The starting design is an antibody Fv directed at a TfoX N-terminal domain-containing protein from Euryarchaeota. All structures and binding effects described here are predicted, and none has been measured.

Target sequence: MPFYTETESQQVREKFEEIVLPWPEVTKKKMFGSPTYSARGTIFAMLVNGGIILSQLDEAQKAALLSGTDAEYFVAHGRVIKKWVLIRIQDTGEVERFIPFIEASYHRAMK

Starting design: VH: QVKLVQSGAEVKKPGASVKVSCKASGYIFTDYLTAWVRQAPGQGLEWIGEIILFIDFENYAQKFQGRATMTADTSTSTVYMELSSLRSEDTAVYYCARGGEGFFGPLVWGQGTTVTVSS VL: DIQMTQSPSSLSASVGDRVTITCQASQDISKYLNWYQQKPGKAPKLLIYYADKLQSGVPSRFSGSGSGTDYTFTISSLQPEDIATYYCQQIHGQTITFGGGTKVEIK

A model of the two together, with the target as the first chain:
């Protein structure tokens, strides 16, 4: 039942962290077994097997992801978390594709 | 030790509002779901809503949309549930409860708060 | 909303009897179903989660099973301390609903 395992997602986690941990005021903790990233105490991303959750996107940014990619609202045990958009990441190369959205979530957390 | 302590009993008139508090201790309050459930005398359990602060998530039963509002004070680890436009059928024991790990339903329950609505 | 139909509304059984309670959901809830025990004057207590998982500290005479829309709660050998009302609860989807409850009594 964990959303994240190192055996499946370690390489994506390492690539993601290479990008975001140097950013100002980023902190990391585990929540529900998942690596979770905050800026100034506001969560902007969480890693799960198969992807990255972005938690600070505005409505236009969510619409762009949901209509233009295979992203979807995150579903946890049947509950749709509409603030959270799950972007699908199969390998480390795909992380860079979504940097503009990862940055957008971070910048909104910094506000 | 995980514990939820609720505010004391309330007596209200129809049309008034009530605000029940639920003080959490023994865990990181913002990391868990807090649910509100009520039980009218001699009746079953009725879910009102739930809140998870760290993801800015709240969800209400359709029956309570527009009447129930959950808020929190993170400095005191307290969740509040306010119910407006009270009617006699709102007379019940109101429980807060913390979910288990993840989004599983209520695991740890408060002691309950009796709200009596009488004309 | 997902409606939960719990049966029976009450039952009476002897100590040592096998007791079975059912809940039927109006749609597939994918085992996102809990069972609670409530004794008079007390808050409910979680017994079973995810349809068939026993909560820590709960006696093994309690069990759950089921999938899809149909779920069953069983007390394998009823004890005097099991006098209570039992509720199912679905946690699938946007709304959370309880079954109507089953009051269990000793003959």
């Amino acid at each position: 039942m964990p959303f994240y395992t190192e055996t499946e997602s370690q390489q994506v986690r390492e690539k993601f962290e290479e990008i975001v941990l140097p950013w100002p005021e980023v902190t990391k903790k585990k929540m529900f077994g998942s690596p979770t990233y905050s800026a100034r105490g506001t969560i902007f991303a969480m890693l799960v097997n198969g992807g990255i959750i972005l938690s600070q996107l505005d409505e236009a940014q969510k619409a762009a992801l949901l209509s233009g990619t295979d992203a979807e609202y995150f579903v946890a045990h049947g509950r749709v978390i509409k603030k959270w958009v799950l972007i699908r990441i199969q390998d480390t190369g795909e992380v860079e594709r979504f940097i503009p959205f990862i940055e957008a979530s971070y910048h909104r957390a910094m506000k | 030790q995980v514990k939820l302590v609720q505010s004391g009993a309330e007596v209200k008139k129809p049309g008034a509002s009530v605000k029940v508090s639920c003080k959490a201790s023994g865990y990181i309050f913002t990391d868990y779901l807090t649910a509100w459930v009520r039980q009218a005398p001699g009746q079953g359990l009725e879910w009102i809503g739930e809140i998870i602060l760290f993801i800015d998530f709240e969800n209400y039963a359709q029956k309570f949309q527009g009447r129930a509002t959950m808020t929190a004070d993170t400095s005191t680890s307290t969740v509040y549930m306010e119910l407006s436009s009270l009617r006699s059928e709102d007379t019940a024991v109101y429980y807060c409860a913390r979910g288990g790990e993840g989004f599983f339903g209520p695991l740890v329950w408060g002691q309950g708060t009796t709200v009596t609505v009488s004309s | 909303d997902i409606q939960m139909t719990q049966s029976p509304s009450s039952l009476s059984a002897s100590v040592g009897d096998r007791v079975t309670i059912t809940c039927q959901a109006s749609q597939d809830i994918s085992k996102y179903l809990n069972w609670y025990q409530q004794k008079p004057g007390k808050a409910p207590k979680l017994l079973i989660y995810y349809a068939d998982k026993l909560q820590s500290g709960v006696p093994s005479r309690f069990s759950g099973s089921g999938s899809g829309t149909d779920y069953t709660f069983t007390i394998s050998s009823l004890q005097p301390e099991d006098i209570a009302t039992y509720y199912c609860q679905q946690i699938h989807g946007q709304t959370i609903t309880f079954g109507g409850g089953t009051k269990v009594e000793i003959k």

Numbering runs sequentially along each chain. Heavy-chain D31 forms a salt bridge with target K29, and heavy-chain E50 forms another with target R79. Heavy-chain residues 54 to 57 cover target M31, F32, I43, R79, I81, K83 and W84, while heavy-chain F103 and F104 meet the target loop around H77. Light-chain Y32 and Y50 rest against target H77 and M1, respectively.

## Light-chain Q94K

Light-chain Q94, in CDR-L3, only grazes target G78 and V80. With lysine there, the mutant scores below the starting design, which remains the running best. No reliable pose emerges, so contacts cannot explain the result.

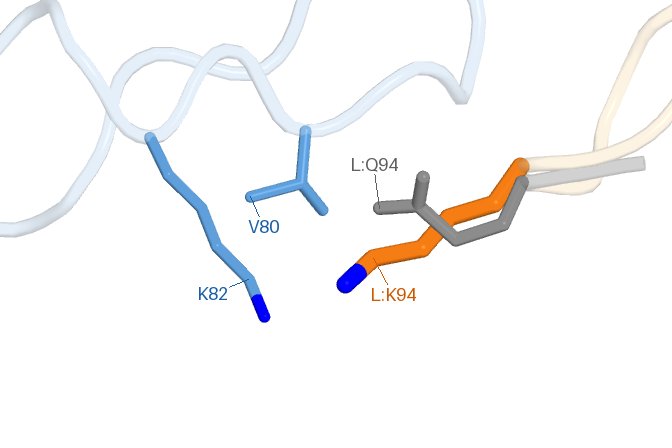
Light-chain Q94K is overlaid on the earlier pose near target V80 and K82, with the old side chain gray, the new one orange and target residues blue. Here and below, any dashes link polar atoms that lie close in one sampled model; the text follows the consensus of the predictions, so the two can differ.

## Heavy-chain I55A

Heavy-chain I55, in CDR-H2, lies against target I81 and W84. Alanine is predicted to boost binding, and this mutant becomes the running best. A55 retains only the W84 contact, the backbone of heavy-chain F54 gains a hydrogen bond to target K83, and heavy-chain F104 leaves target H77. The smaller side chain may let CDR-H2 settle closer.

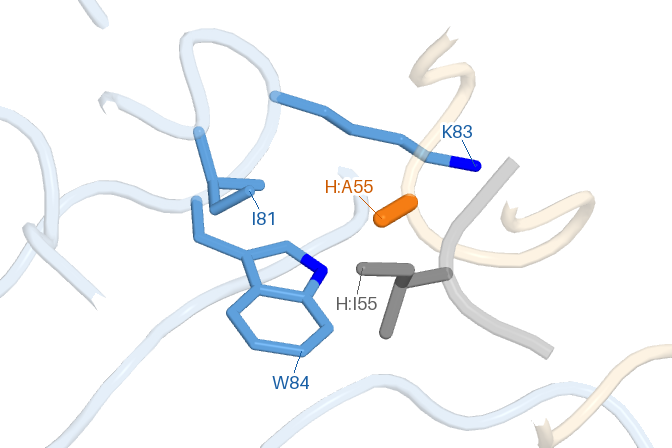
Heavy-chain I55A is shown with target I81, K83 and W84.

## Light-chain Q94K alongside heavy-chain A55

Lysine again replaces light-chain Q94, which skims target G78 and V80. This time it is expected to enhance affinity and is carried forward. The K94 backbone hydrogen-bonds to target R79 and to the backbone of target H77. That suggests an effect on loop placement, one that depends on the rest of the design.

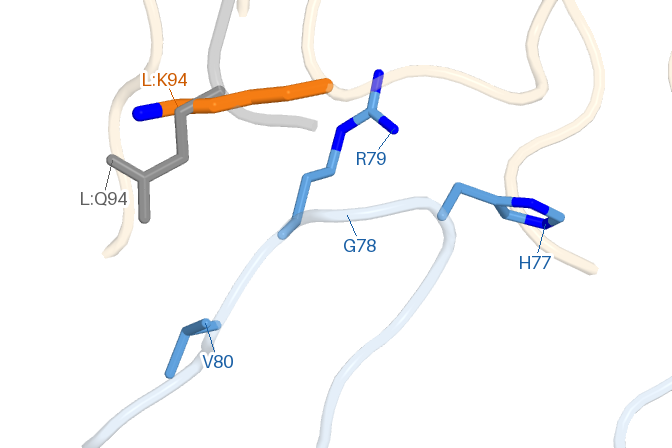
Light-chain Q94K is shown with target H77, G78, R79 and V80.

## Light-chain I96T

Light-chain I96, in CDR-L3, has marginal contact with target R79. Threonine leaves predicted binding about the same and is not kept. T96 hydrogen-bonds to R79 while light-chain K94 loses its own bond to it, so the changes may cancel.

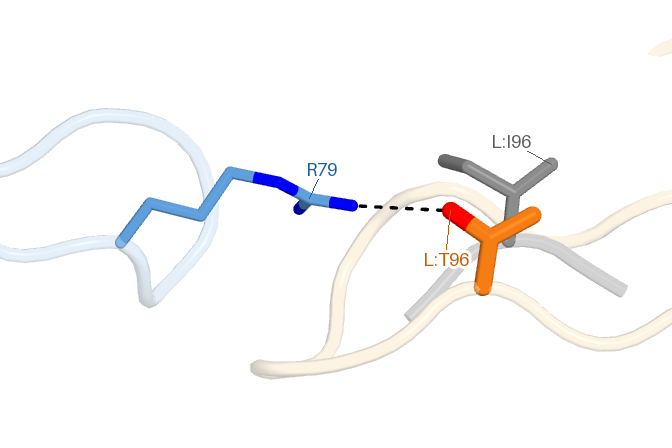
Light-chain I96T is shown beside target R79.

## Light-chain K94M

Light-chain K94 bonds through its backbone to target H77 and R79. The methionine mutant is a poorer predicted binder, so lysine stays. M94 holds the R79 bond but loses the one to H77, perhaps because the side chain influences how the backbone lies.

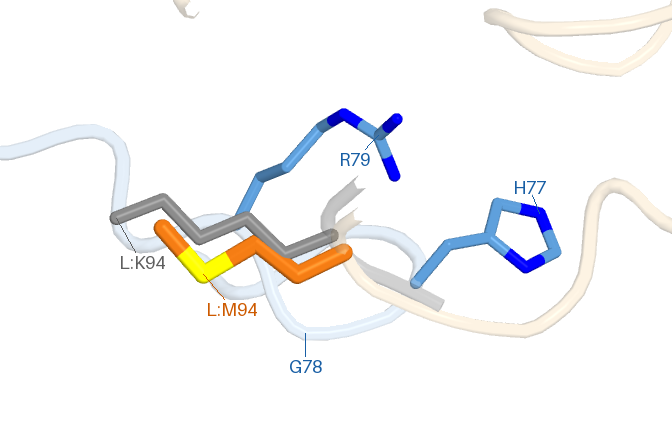
Light-chain K94M is shown with target H77, G78 and R79.

## Heavy-chain D31F with light-chain K94Q and I96Y

Heavy-chain D31, in CDR-H1, pairs with target K29 and touches M31. Light-chain K94 bonds to target H77 and R79, and light-chain I96 grazes R79. The mutant scores far below the running best. F31 contacts target M31 and I43 without the salt bridge, and Q94 and light-chain G93 lose their backbone bonds. These losses probably outweigh the packing and hydrogen bond that Y96 gains with R79.

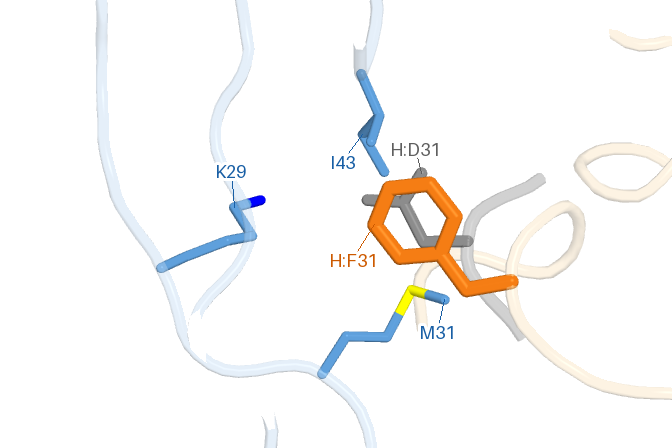
Heavy-chain D31F is shown with target K29, M31 and I43.

## Heavy-chain G99S and F103D

In CDR-H3, heavy-chain G99 has no consistent target contact, whereas F103 lies against target F3, F32, A76 and H77. The two mutations are predicted to strengthen binding and join the running best. Both new residues merely brush target F32, but heavy-chain E101 now forms a backbone-to-backbone hydrogen bond with it, and heavy-chain F104 presses against it. The loop seems to reseat around F32, though neither mutation can be credited alone.

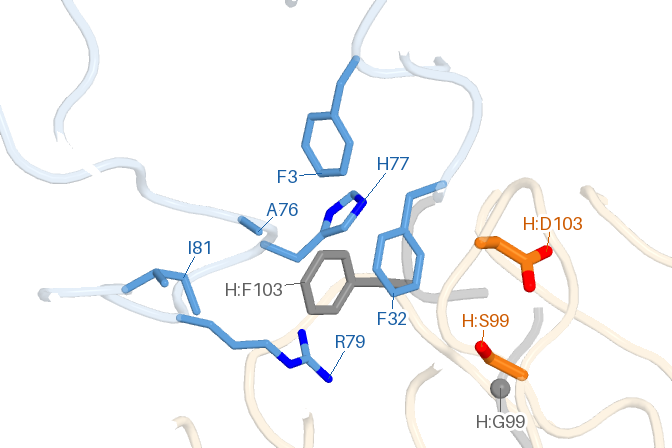
Heavy-chain F103D and G99S are shown with target F3, F32, A76, H77, R79 and I81.

## Heavy-chain L33F

Heavy-chain L33, in CDR-H1, just reaches target F32. Phenylalanine is predicted to diminish binding and is dropped. The new ring does pack against F32, so the contacts leave the decline unexplained.

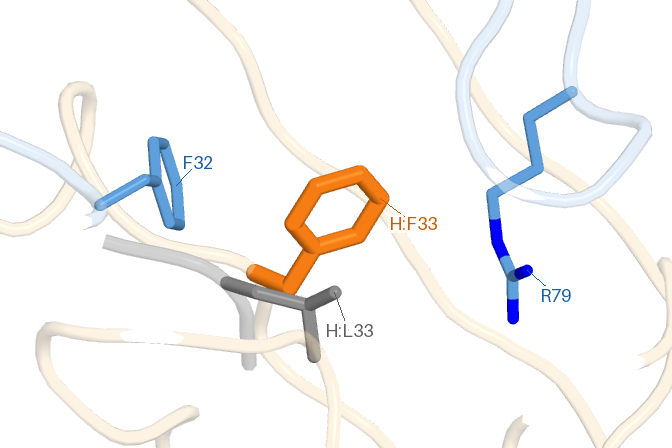
Heavy-chain L33F is shown with target F32 and R79.

## Heavy-chain E50P

Heavy-chain E50, in CDR-H2, lies against target R79 in a salt bridge. Proline is expected to reduce affinity sharply, and glutamate stays. The mutant cannot be placed with confidence. Losing the charge partner for R79 is a likely cause, and proline may also distort the backbone.

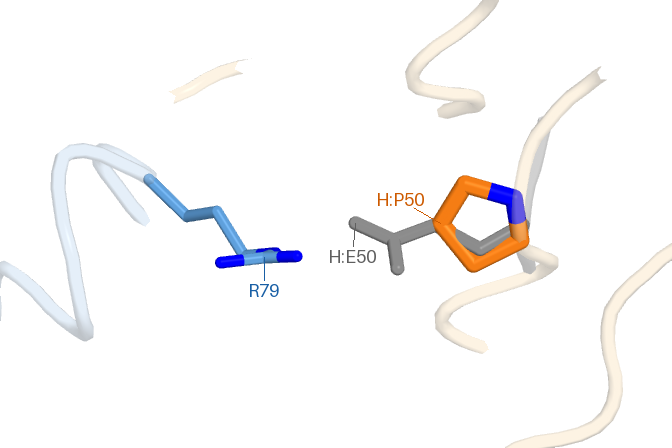
Heavy-chain E50P is overlaid on the earlier pose beside target R79.

## Heavy-chain E50R with light-chain Y32T

Heavy-chain E50 pairs with target R79. Light-chain Y32, in CDR-L1, contacts target M1 and H77 and hydrogen-bonds to the M1 backbone. The mutant is a far poorer predicted binder and is set aside. Its pose is uncertain. An arginine facing R79 would plausibly repel it, but removing the tyrosine may also contribute.

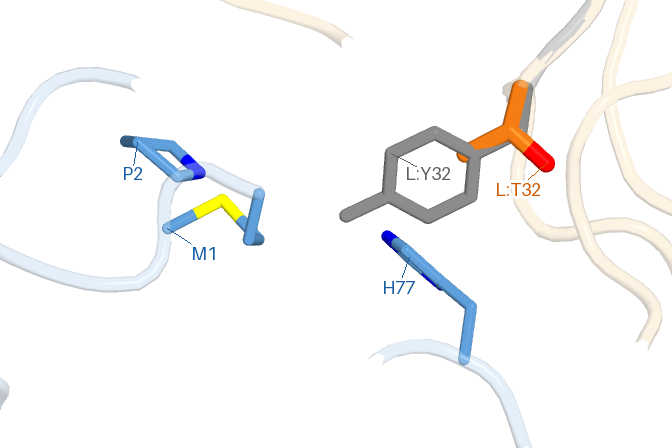
Light-chain Y32T is overlaid on the earlier pose near target M1, P2 and H77.

## Heavy-chain F104N

Heavy-chain F104, in CDR-H3, nestles among target F32, A76, H77 and R79. Asparagine is predicted to weaken binding greatly and is discarded. N104 makes no lasting contact, and backbone bonds from heavy-chain E101 and light-chain G93 and K94 disappear. A large nonpolar side chain here appears to steady both chains on the target.

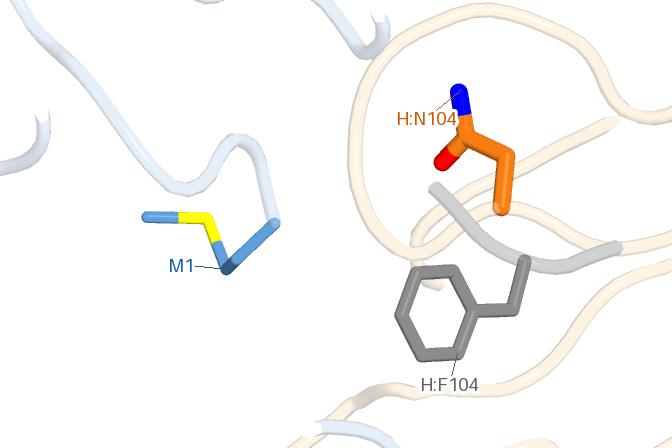
Heavy-chain F104N is shown with target M1, with the old binder overlaid on the new pose.

## Heavy-chain F54V and G102N with light-chain I91D

Heavy-chain F54 contacts target I43, M46 and W84 and bonds through its backbone to K83. Heavy-chain G102 skims target F32 and G33, and light-chain I91, in CDR-L3, skims target H77. The mutant scores above the running best and replaces it.

D91 gains a salt bridge with target R79 and a backbone bond to H77. V54 shifts to target M31 and keeps the K83 bond, while N102 makes only glancing contacts. Heavy-chain F104 loses its H77 contact, and light-chain G93 and K94 each lose a backbone bond. The second acid at R79 may drive the gain, but it is not tested alone.

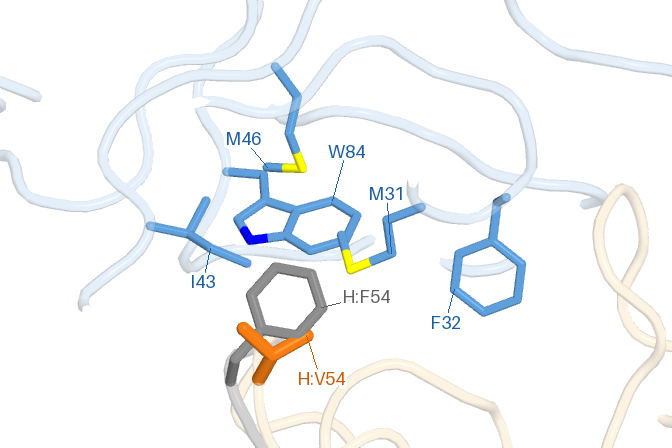
Heavy-chain F54V is shown with target M31, F32, I43, M46 and W84.

## Heavy-chain F104M

Heavy-chain F104 now touches target F3, F32, A76 and R79. The methionine mutant scores about level with the running best, which keeps phenylalanine. M104 trades A76 for H77, heavy-chain L33 and A55 gain packing, and light-chain D91 loses its H77 bond. Set beside the asparagine result, this suggests that nonpolar bulk matters more than an aromatic ring.

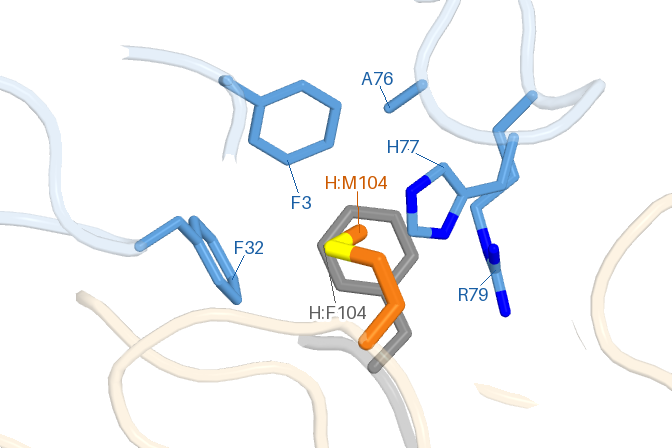
Heavy-chain F104M is shown with target F3, F32, A76, H77 and R79.

## Heavy-chain D31S and N102D with light-chain I96F

Heavy-chain D31 pairs with target K29, heavy-chain N102 brushes target M1, P2, F32 and G33, and light-chain I96 grazes target R79. Together the mutations are expected to reduce affinity, and none is kept. S31 replaces the salt bridge with a hydrogen bond, and D102 stays peripheral. F96 packs against R79, and light-chain H92 gains a backbone bond with target G78. The lost charge pair may outweigh these additions.

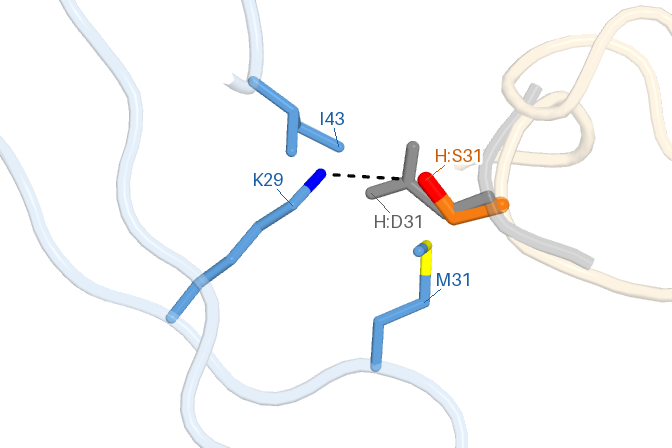
Heavy-chain D31S is shown with target K29, M31 and I43.

## Heavy-chain G100M with light-chain Q55E and I96V

Heavy-chain G100 and light-chain I96 lightly touch target F32 and R79, respectively, while light-chain Q55, in CDR-L2, has no stable contact. The mutant is a better predicted binder and becomes the running best. The new residues engage no more than the old ones. However, heavy-chain I52 now meets target F32, heavy-chain N102 hydrogen-bonds to the target G33 backbone, and heavy-chain D103 bonds to target H77. The benefit is probably indirect and cannot be assigned to one mutation.

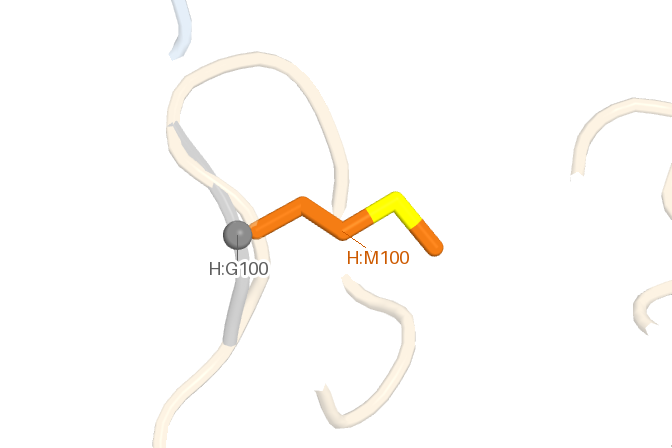
Heavy-chain G100M is shown with no target residue near enough to draw.

## Heavy-chain F57D with light-chain D91E

Heavy-chain F57 rests on target R79 and I81, and light-chain D91 pairs with R79. The mutant scores far below the running best and has no dependable pose. Putting a charge in place of the ring beside nonpolar I81 is a plausible cause, though the longer acid at light-chain 91 may also fit poorly.

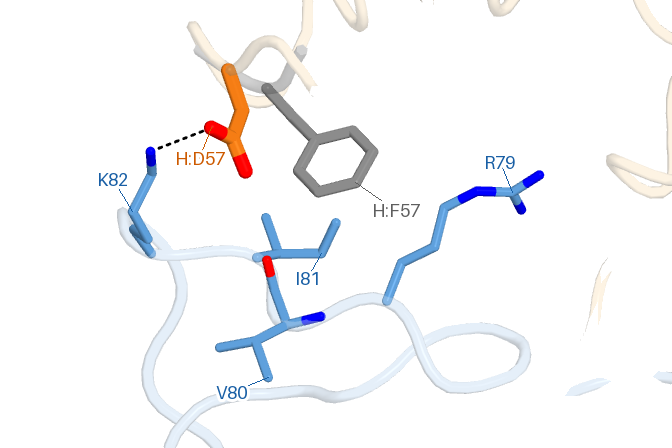
Heavy-chain F57D is shown with target R79, V80, I81 and K82.

## Heavy-chain D31E with light-chain D91Q

Heavy-chain D31 and light-chain D91 form salt bridges with target K29 and R79, respectively. These mutations are predicted to weaken binding and are not retained. E31 preserves its bridge, but Q91 cannot. Heavy-chain D103 pairs with R79 instead, while heavy-chain V54, N102 and F104 each lose a contact. Neutralizing light-chain 91 seems the likelier cause, although it is not isolated.

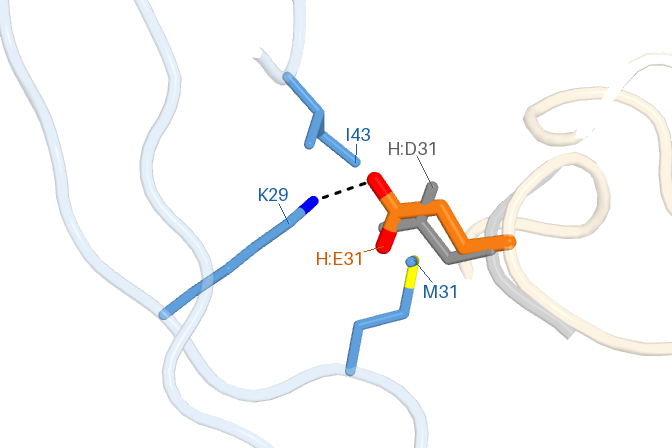
Heavy-chain D31E is shown with target K29, M31 and I43.

## Heavy-chain N102D

Heavy-chain N102 hydrogen-bonds to the backbone of target G33. Aspartate leaves expected affinity essentially unchanged, so asparagine stays. D102 only skims target F32 and G33, suggesting that the bond adds little.

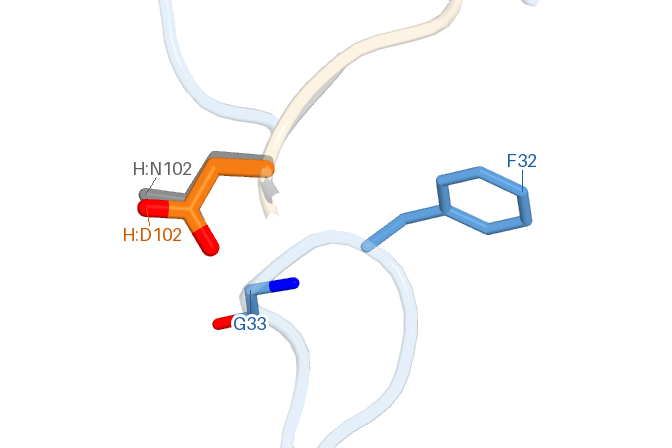
Heavy-chain N102D is shown with target F32 and G33.

## The overall best design

The best design carries heavy-chain F54V, I55A, G99S, G100M, G102N and F103D, with light-chain Q55E, I91D, Q94K and I96V. It is a far better predicted binder than the start, and its interface is modelled with confidence.

Final design: VH: QVKLVQSGAEVKKPGASVKVSCKASGYIFTDYLTAWVRQAPGQGLEWIGEIILVADFENYAQKFQGRATMTADTSTSTVYMELSSLRSEDTAVYYCARSMENDFGPLVWGQGTTVTVSS VL: DIQMTQSPSSLSASVGDRVTITCQASQDISKYLNWYQQKPGKAPKLLIYYADKLESGVPSRFSGSGSGTDYTFTISSLQPEDIATYYCQQDHGKTVTFGGGTKVEIK

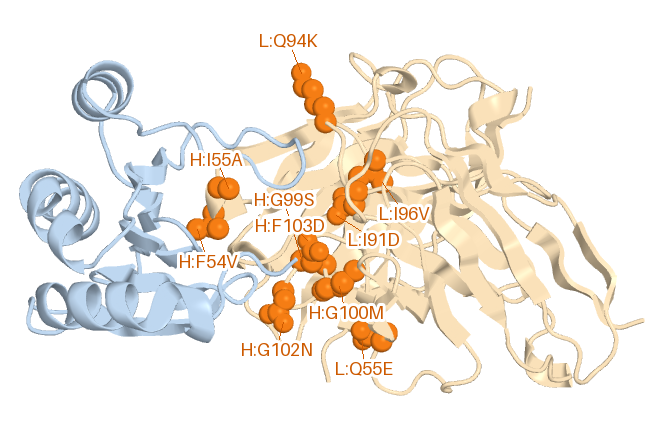
The whole final complex is shown with the target pale blue, the binder pale orange and side chains that differ from the start as orange spheres.

## What this target wants

The predictions favor acids facing the target's positive charges: heavy-chain E50 and light-chain D91 at target R79, and heavy-chain D31 at target K29. Support for the latter two comes only from combined mutations.

They also favor a large nonpolar residue, phenylalanine or methionine, at heavy-chain 104, between target F32 and the loop bearing R79. The rings of heavy-chain F57 and light-chain Y32 appear worth keeping, though neither is changed alone. Alanine suits heavy-chain 55 beside target W84, and valine is accommodated at heavy-chain 54. CDR-H3 fares well when placed so that heavy-chain E101 bonds to the backbone of target F32.

The predictions argue against removing those acids, putting a small polar residue at heavy-chain 104, or enlarging heavy-chain L33 to phenylalanine. An added contact does not guarantee stronger predicted binding, and light-chain Q94K shows that a mutation's effect can reverse after a change elsewhere.